Q: What surface does the binder cover on this target, a ubiquitin-like protease family profile domain-containing protein from Mycena?

The target sequence is MAPESYPLIIAHYNLPNHGTRTEHWSLVALVDRKMGHVMEIAGNSNSYTYLPRQVRRFSQSKNLRGGYLVGFIAADQIKELEDSLRQVPVVRYDPSFDCQTWILDAVRFIKTARPECITEDTRESTIRRELDDEKERWNTGEDTVEERLFPS

The starting binder, a 69-residue minibinder, is NLEDIADLVLSDKEFKDFLIDFSYILEDIEDAIESVDEDDKEELEELLKELEEIFKVIQAAAEAYARRQ

Co-folded model of the target and the binder:
Amino acid sequence: MAPESYPLIIAHYNLPNHGTRTEHWSLVALVDRKMGHVMEIAGNSNSYTYLPRQVRRFSQSKNLRGGYLVGFIAADQIKELEDSLRQVPVVRYDPSFDCQTWILDAVRFIKTARPECITEDTRESTIRRELDDEKERWNTGEDTVEERLFPS
Amino acid sequence: NLEDIADLVLSDKEFKDFLIDFSYILEDIEDAIESVDEDDKEELEELLKELEEIFKVIQAAAEAYARRQ
Repeated sequence: MAPESYPLIIAHYNLPNHGTRTEHWSLVALVDRKMGHVMEIAGNSNSYTYLPRQVRRFSQSKNLRGGYLVGFIAADQIKELEDSLRQVPVVRYDPSFDCQTWILDAVRFIKTARPECITEDTRESTIRRELDDEKERWNTGEDTVEERLFPS
Repeated sequence: NLEDIADLVLSDKEFKDFLIDFSYILEDIEDAIESVDEDDKEELEELLKELEEIFKVIQAAAEAYARRQ
């Protein structure tokens, strides 16, 4: 019988050529080490749009630097979650809004609408600290978030 | 141009992966504009605006096409 729930993580990706925002964030429901459902905004400050998609090689994602487990989502609820996140506002032409802002808003939306899905501390300061720790694990060649969640 | 992109027959995944790569290009140009001189800045801003509109059109078309499936 297949597992009924997926880990929910906040994944972060290095943006090496940027001076101010140096990381992109996404919310990911991981099916296994490789396959996941990614929920994020794409574009730039004037064109941001919500772009949910599936990935088949999560561990090989360009510039991936780790992720912080925030909770779990039932397998049969993931499409409804994806659809409901269209309600999270995407703001354009506002220098205070970016992909990280959207992820923080999305997690807050989930805590309100689906509190059972969020099992960990999701305050912004905690998320940033945990992602910094993940980047350090990546820098020193330690195990990745998907390896820890799905041990061999 | 919308119809031309849809006619490239990309799978949903390939299409979205393309939009992600496109978004990185938009972000790179936006960041680079801050470091060019004044004469080049206006030209790059016009190019960026055109690319932003193309990105928005592609995304809207992909979404509308998916709804018809």

A: It covers mostly loops, with a few strand residues. The binder's second helix runs from target L51, P52 and R53, across A42, G43 and N44, to L15 and H18. Its third helix lies against target N44, N46, S47 and T49. Every structure and binding outcome here is a computed prediction, not a measurement.

Q: Is binding preserved, improved or reduced following S23K, E30K and F55A?

A: Greatly reduced, by prediction, with no reliable pose. Binder S23 and F55 originally rest on target A42 and G43, F55 also covers S47 and T49, and E30 hydrogen-bonds to target S45. Crowding from lysine or the loss of the ring could be responsible, but the mutations cannot be separated.

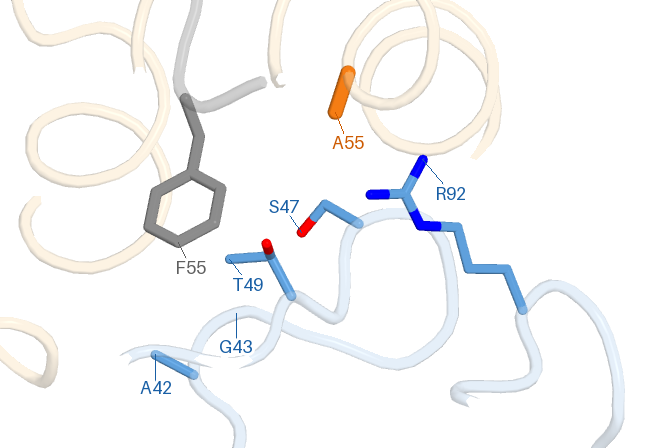
F55A overlaid on the earlier pose near target A42, G43, S47 and T49, with the old side chain gray, the new one orange and target residues blue. These views use one predicted model apiece and draw its polar contacts as dashes; the description keeps to bonds found in a majority of the models.

Q: If E27W is introduced, what happens to binding?

A: Predicted binding increases. On the second helix, glutamate touches target H18 and N44 and forms a salt bridge with R21. Tryptophan gives up that bridge, packs against target L15, H18 and H24, and hydrogen-bonds to the G43 backbone. A broad ring with a hydrogen-bond donor seems to suit this patch. Binder I20 also gains contact with target E40, while S23 loses its packing and E30 its bond to S45. This becomes the working design.

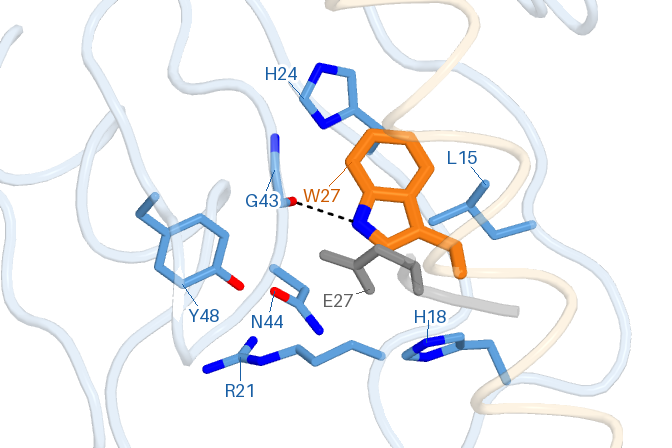
E27W among target L15, H18, R21, H24 and G43.

Q: Do I20L, L48R and E52Q strengthen or weaken the complex?

A: They weaken it in the model. Binder I20 touches target E40, L51 and R53, whereas leucine reaches only R53. Binder E52 hydrogen-bonds to target N44 and N46, and glutamine keeps only the N44 bond. Either loss could matter. Position 48 grazes N44 both before and after.

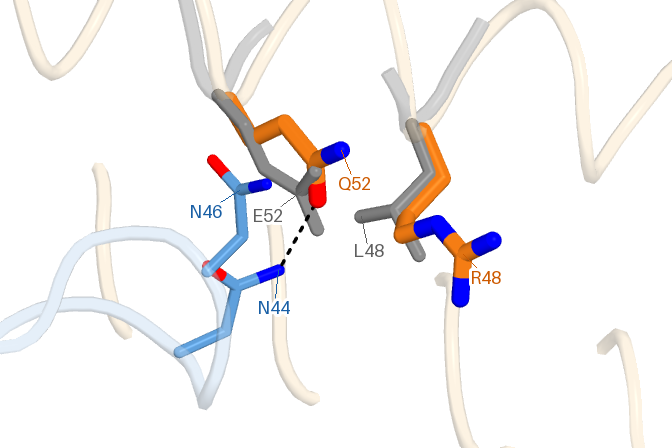
E52Q and L48R beside target N44 and N46.

Q: Hypothetically, would I20T, E30L and L48A leave this binder worse at holding the target, or better?

A: Much worse, the prediction says, and no dependable pose emerges. Threonine offers less nonpolar surface to target L51, and leucine cannot make binder E30's hydrogen bond to target N44, though neither is tested alone.

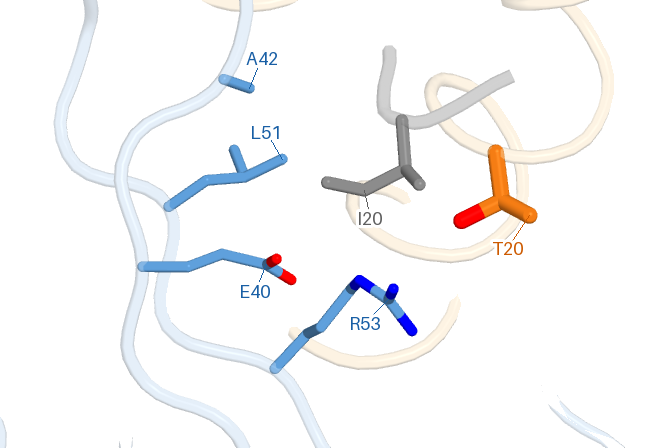
I20T overlaid on the earlier pose near target E40, L51 and R53.

Q: Does K56Y sacrifice binding strength?

A: Yes, a great deal of predicted strength. On the third helix, lysine hydrogen-bonds to target Y93 and the N46 backbone, and sits near the like-charged R92. Tyrosine keeps the backbone bond and trades Y93 for a bond to R92, while binder F55 loses contact with target T49. The bulky ring may disturb its neighbor's packing.

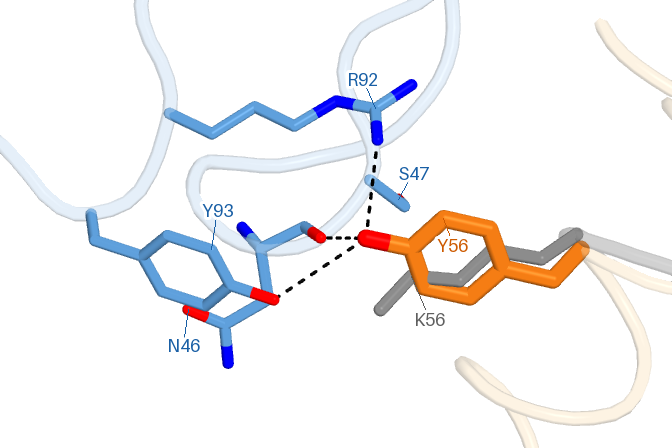
K56Y with target N46, S47, R92 and Y93.

Q: Is binding diminished in the S23P variant?

A: Yes, sharply in the prediction, with no trustworthy pose. In the working design, binder S23 hydrogen-bonds to the backbone of target G43. Proline has no hydroxyl and probably distorts the second helix.

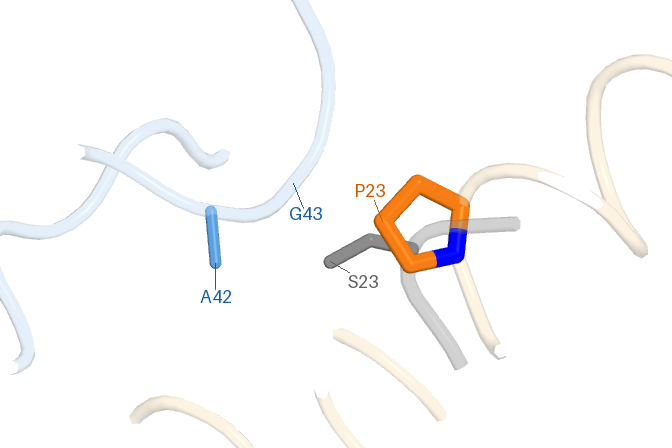
S23P beside target A42 and G43.

Q: Is binding preserved, improved or reduced following S23R?

A: Heavily reduced, as computed, and the binder's placement is uncertain. Serine sits right against the target backbone at G43, which likely leaves no room for arginine.

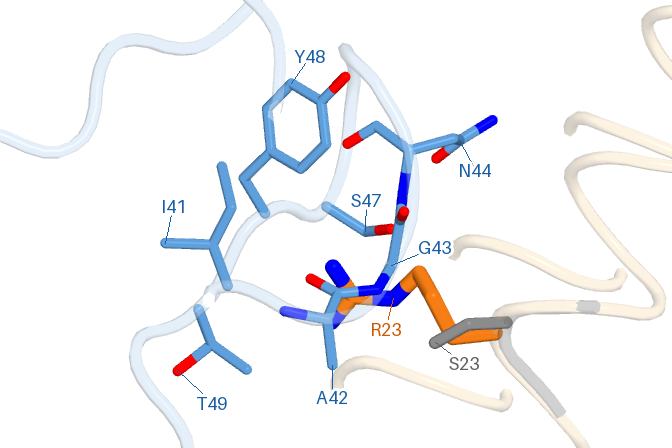
S23R overlaid on the earlier pose near target A42, G43 and N44.

Q: What happens to binding with D17F, Y24W and E52K?

A: Predicted binding decreases steeply, leaving no reliable pose. The mutations remove binder D17's salt bridge to target R53, enlarge the ring resting on target L15, and reverse a charge facing target N44 and N46. Their separate shares are unknown.

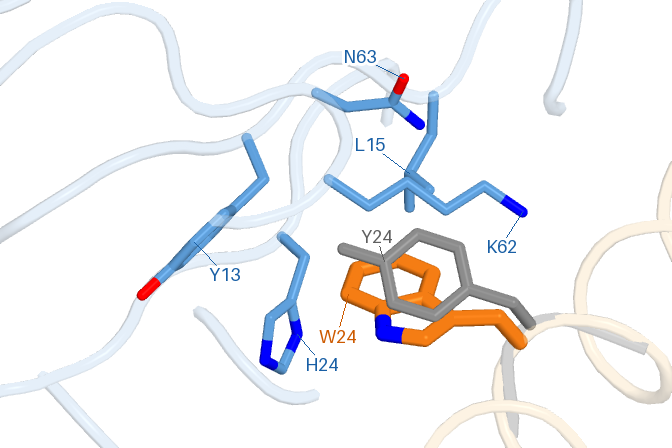
Y24W overlaid on the earlier pose near target Y13, L15 and H24.

Q: Do K16Y, L19A and I20V strengthen or weaken the complex?

A: They are predicted to weaken it severely, with no settled pose. All three original side chains pack against target L51. Shrinking two and making the third aromatic plausibly breaks up that cluster.

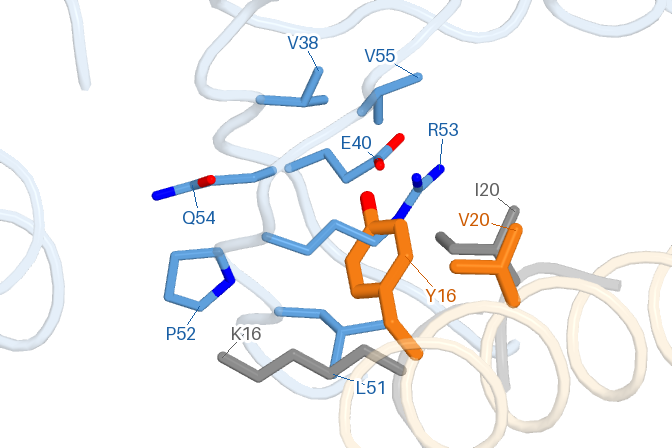
K16Y and I20V overlaid on the earlier pose near target L51, P52 and R53.

Q: Would L26K make this a worse binder for the target or a better one?

A: Far worse in the model, which cannot place the binder with confidence. Binder L26 lies against target G43 and N44. Lysine would probably bury a charge there without a partner.

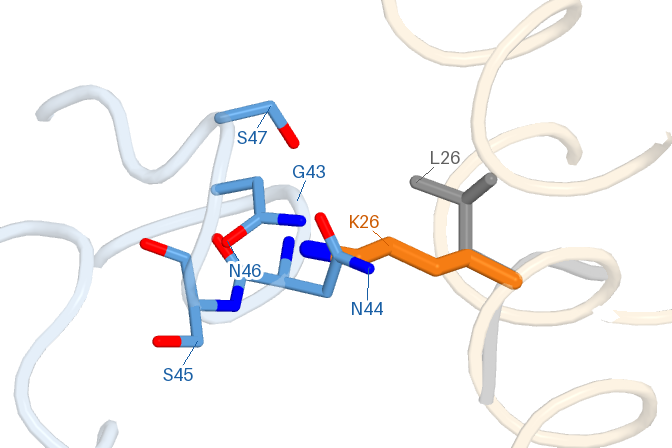
L26K overlaid on the earlier pose near target G43 and N44.

Q: Does W27Y sacrifice binding strength?

A: Yes, predicted strength falls. Tyrosine keeps the contacts with target L15 and H18 and the bond to G43, but touches N44 instead of H24. The larger tryptophan ring appears to fill this site better.

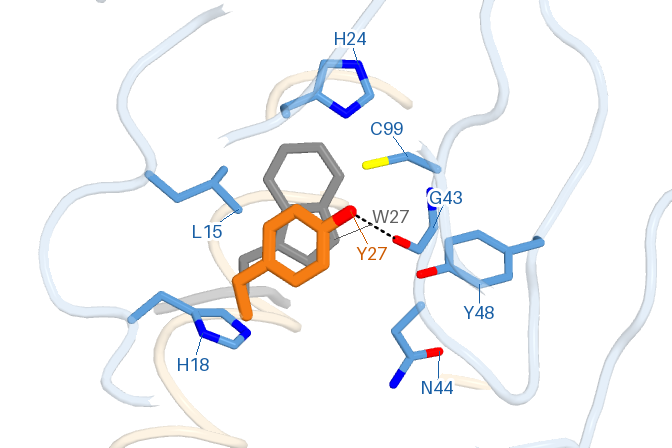
W27Y among target L15, H18, H24, G43 and N44.

Q: Is binding diminished in the K56T variant?

A: No, it is expected to stay about the same. Threonine loses both of lysine's hydrogen bonds and only brushes target S47, but it also removes the positive charge near R92. Lysine's bonds thus look dispensable, suggesting that tyrosine's problem is bulk. The working design keeps K56.

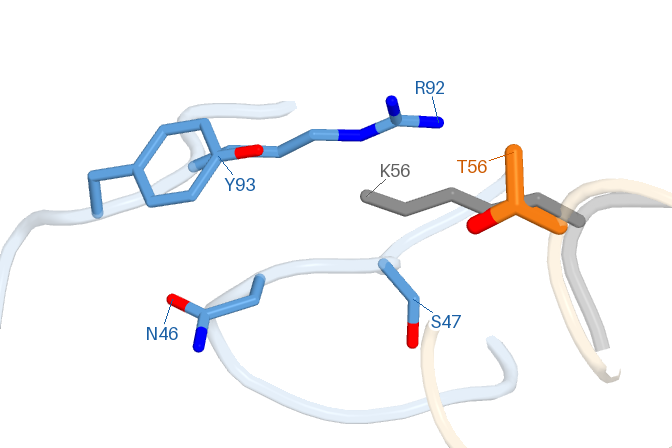
K56T with target N46, S47, R92 and Y93.

Q: Is binding preserved, improved or reduced following K16S?

A: Reduced, by prediction. Binder K16 lies along target L51, P52 and R53 and hydrogen-bonds to the P52 backbone. Serine loses both interactions with P52, presumably for lack of reach. A new salt bridge from binder E30 to target R21 does not make up the difference.

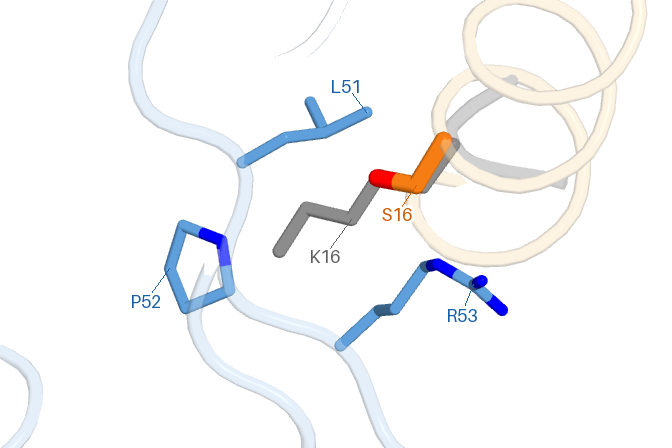
K16S beside target L51, P52 and R53.

Q: What happens to binding with K16Q?

A: Modeled binding decreases greatly. Glutamine keeps the backbone bond to target P52 but, like serine, stops packing against it. Lysine's long chain or charge may matter, though the contacts do not explain why glutamine fares worse than serine.

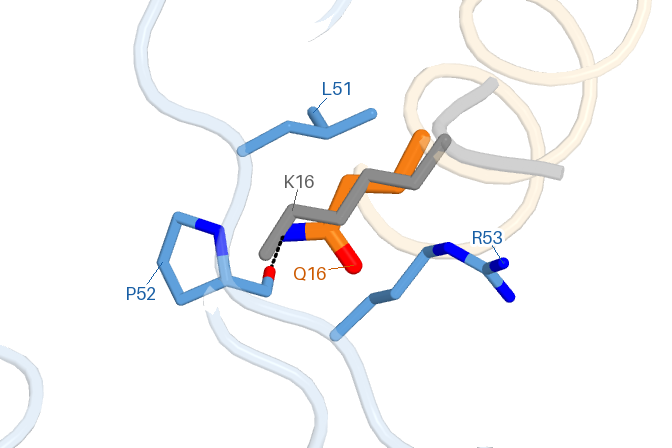
K16Q beside target L51, P52 and R53.

Q: Do S23T, W27Y and D31A strengthen or weaken the complex?

A: Neither, as far as the prediction shows. Threonine keeps the bond to target G43 and adds packing on A42 and G43. Tyrosine loses target H24 and exchanges its G43 bond for a backbone bond with H18. Alanine touches target H18 where aspartate touched N17. Since W27Y alone is unfavorable, one or both of the others may compensate. The working design is unchanged.

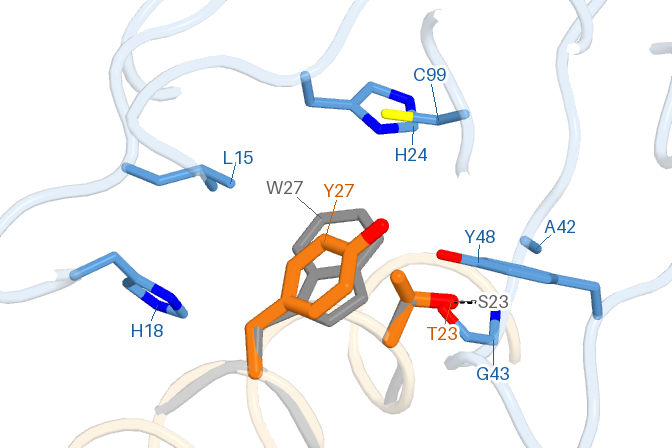
W27Y and S23T near target L15, H18, H24, A42 and G43.

Q: With E30D, F55N and K56Y, would the binder be worse at gripping the target, or better?

A: Much worse, as computed, with no credible pose. K56Y is already costly alone. Shortening binder E30 may also break its bond to target N44, and asparagine is unlikely to cover target A42, G43, S47 and T49 as phenylalanine does.

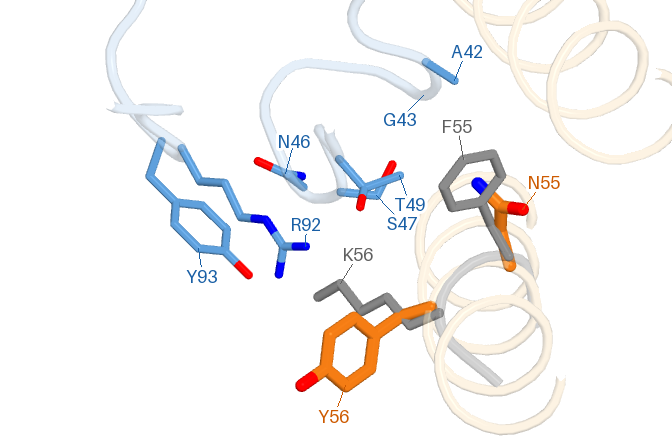
K56Y and F55N overlaid on the earlier pose near target A42, S47, T49 and R92.

Q: Does E52K sacrifice binding strength?

A: Yes, the predicted loss is large and the pose unreliable. Binder E52 can accept hydrogen bonds from target N44 and N46, whereas lysine's amine only donates. That mismatch is a likely cause.

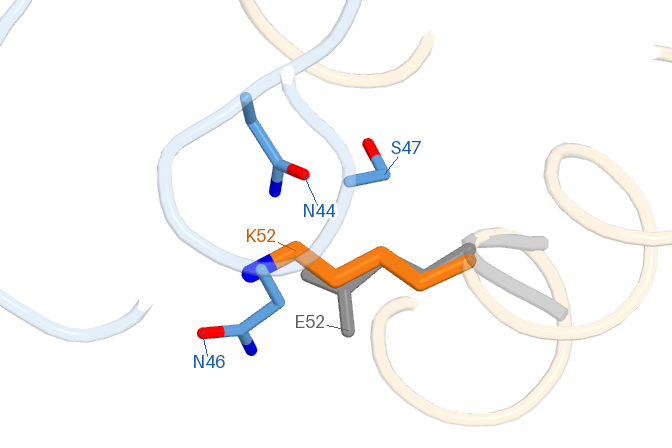
E52K overlaid on the earlier pose near target N44, N46 and S47.

Q: Is binding diminished in the L48Y variant?

A: Yes, greatly in the model. Leucine only skims target N44, and tyrosine hydrogen-bonds to it. However, binder E30 loses its hold on N44 and L26 leaves target G43, so the new bond seems to displace more useful contacts.

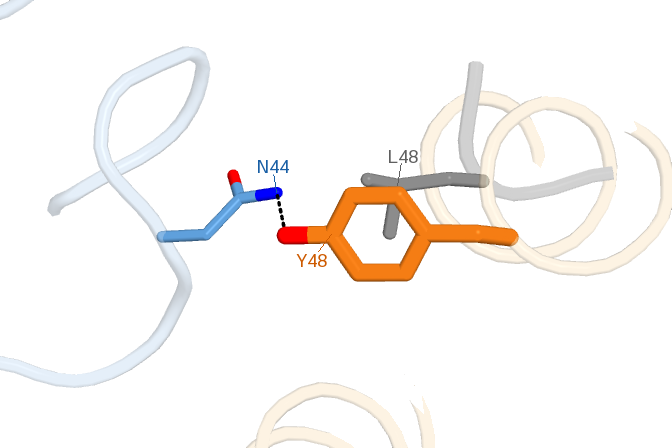
L48Y beside target N44.

Q: Is binding preserved, improved or reduced following D21A, D31A and S35K?

A: Improved, by prediction. On the second helix, A31 packs against target H18 in place of aspartate's contact with N17. K35 hydrogen-bonds to the backbone of target N17, where serine has no lasting contact. Position 21 has none before or after. A small side chain beside a long donor may suit this loop, but no single mutation can take the credit. All three join the working design.

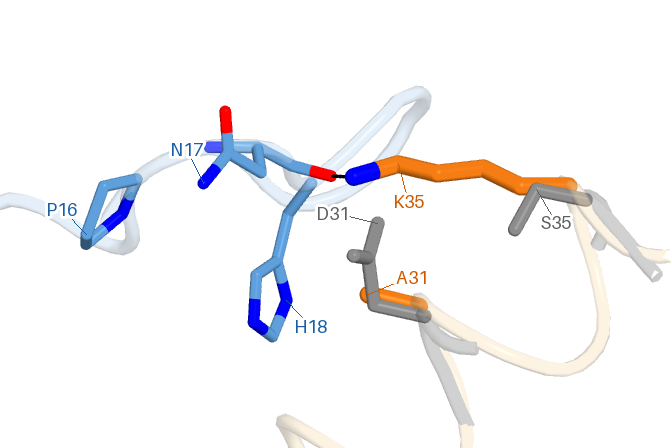
D31A and S35K beside target P16, N17 and H18.

Q: Which design is best overall?

A: That last variant, carrying D21A, E27W, D31A and S35K. It is predicted to bind far better than the start, with a confidently modeled interface.

Its sequence is NLEDIADLVLSDKEFKDFLIAFSYILWDIEAAIEKVDEDDKEELEELLKELEEIFKVIQAAAEAYARRQ

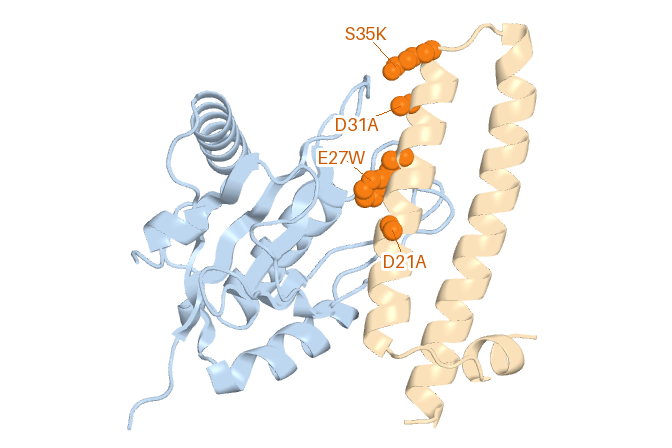
The final complex, with the target pale blue, the binder pale orange and side chains that differ from the start as orange spheres.

Q: What does this target want from a binder?

A: The predictions favor tryptophan at binder position 27, against target L15 and H24. Along the target's G43 loop, they favor a small hydroxyl side chain at 23, leucine at 26 and glutamate at 52. At the other end, lysine at 16 suits target P52. With evidence only from combined mutations, they also favor keeping binder L19 and I20 on target L51, D17 by R53, E30 by N44 and F55 over A42, G43, S47 and T49, and having A31 and K35 at the target's N17 loop. Position 56 accepts lysine or threonine.

They disfavor proline or arginine at 23, lysine at 26 or 52, serine or glutamine at 16, and tyrosine at 48 or 56, where a new hydrogen bond comes at the expense of neighboring contacts.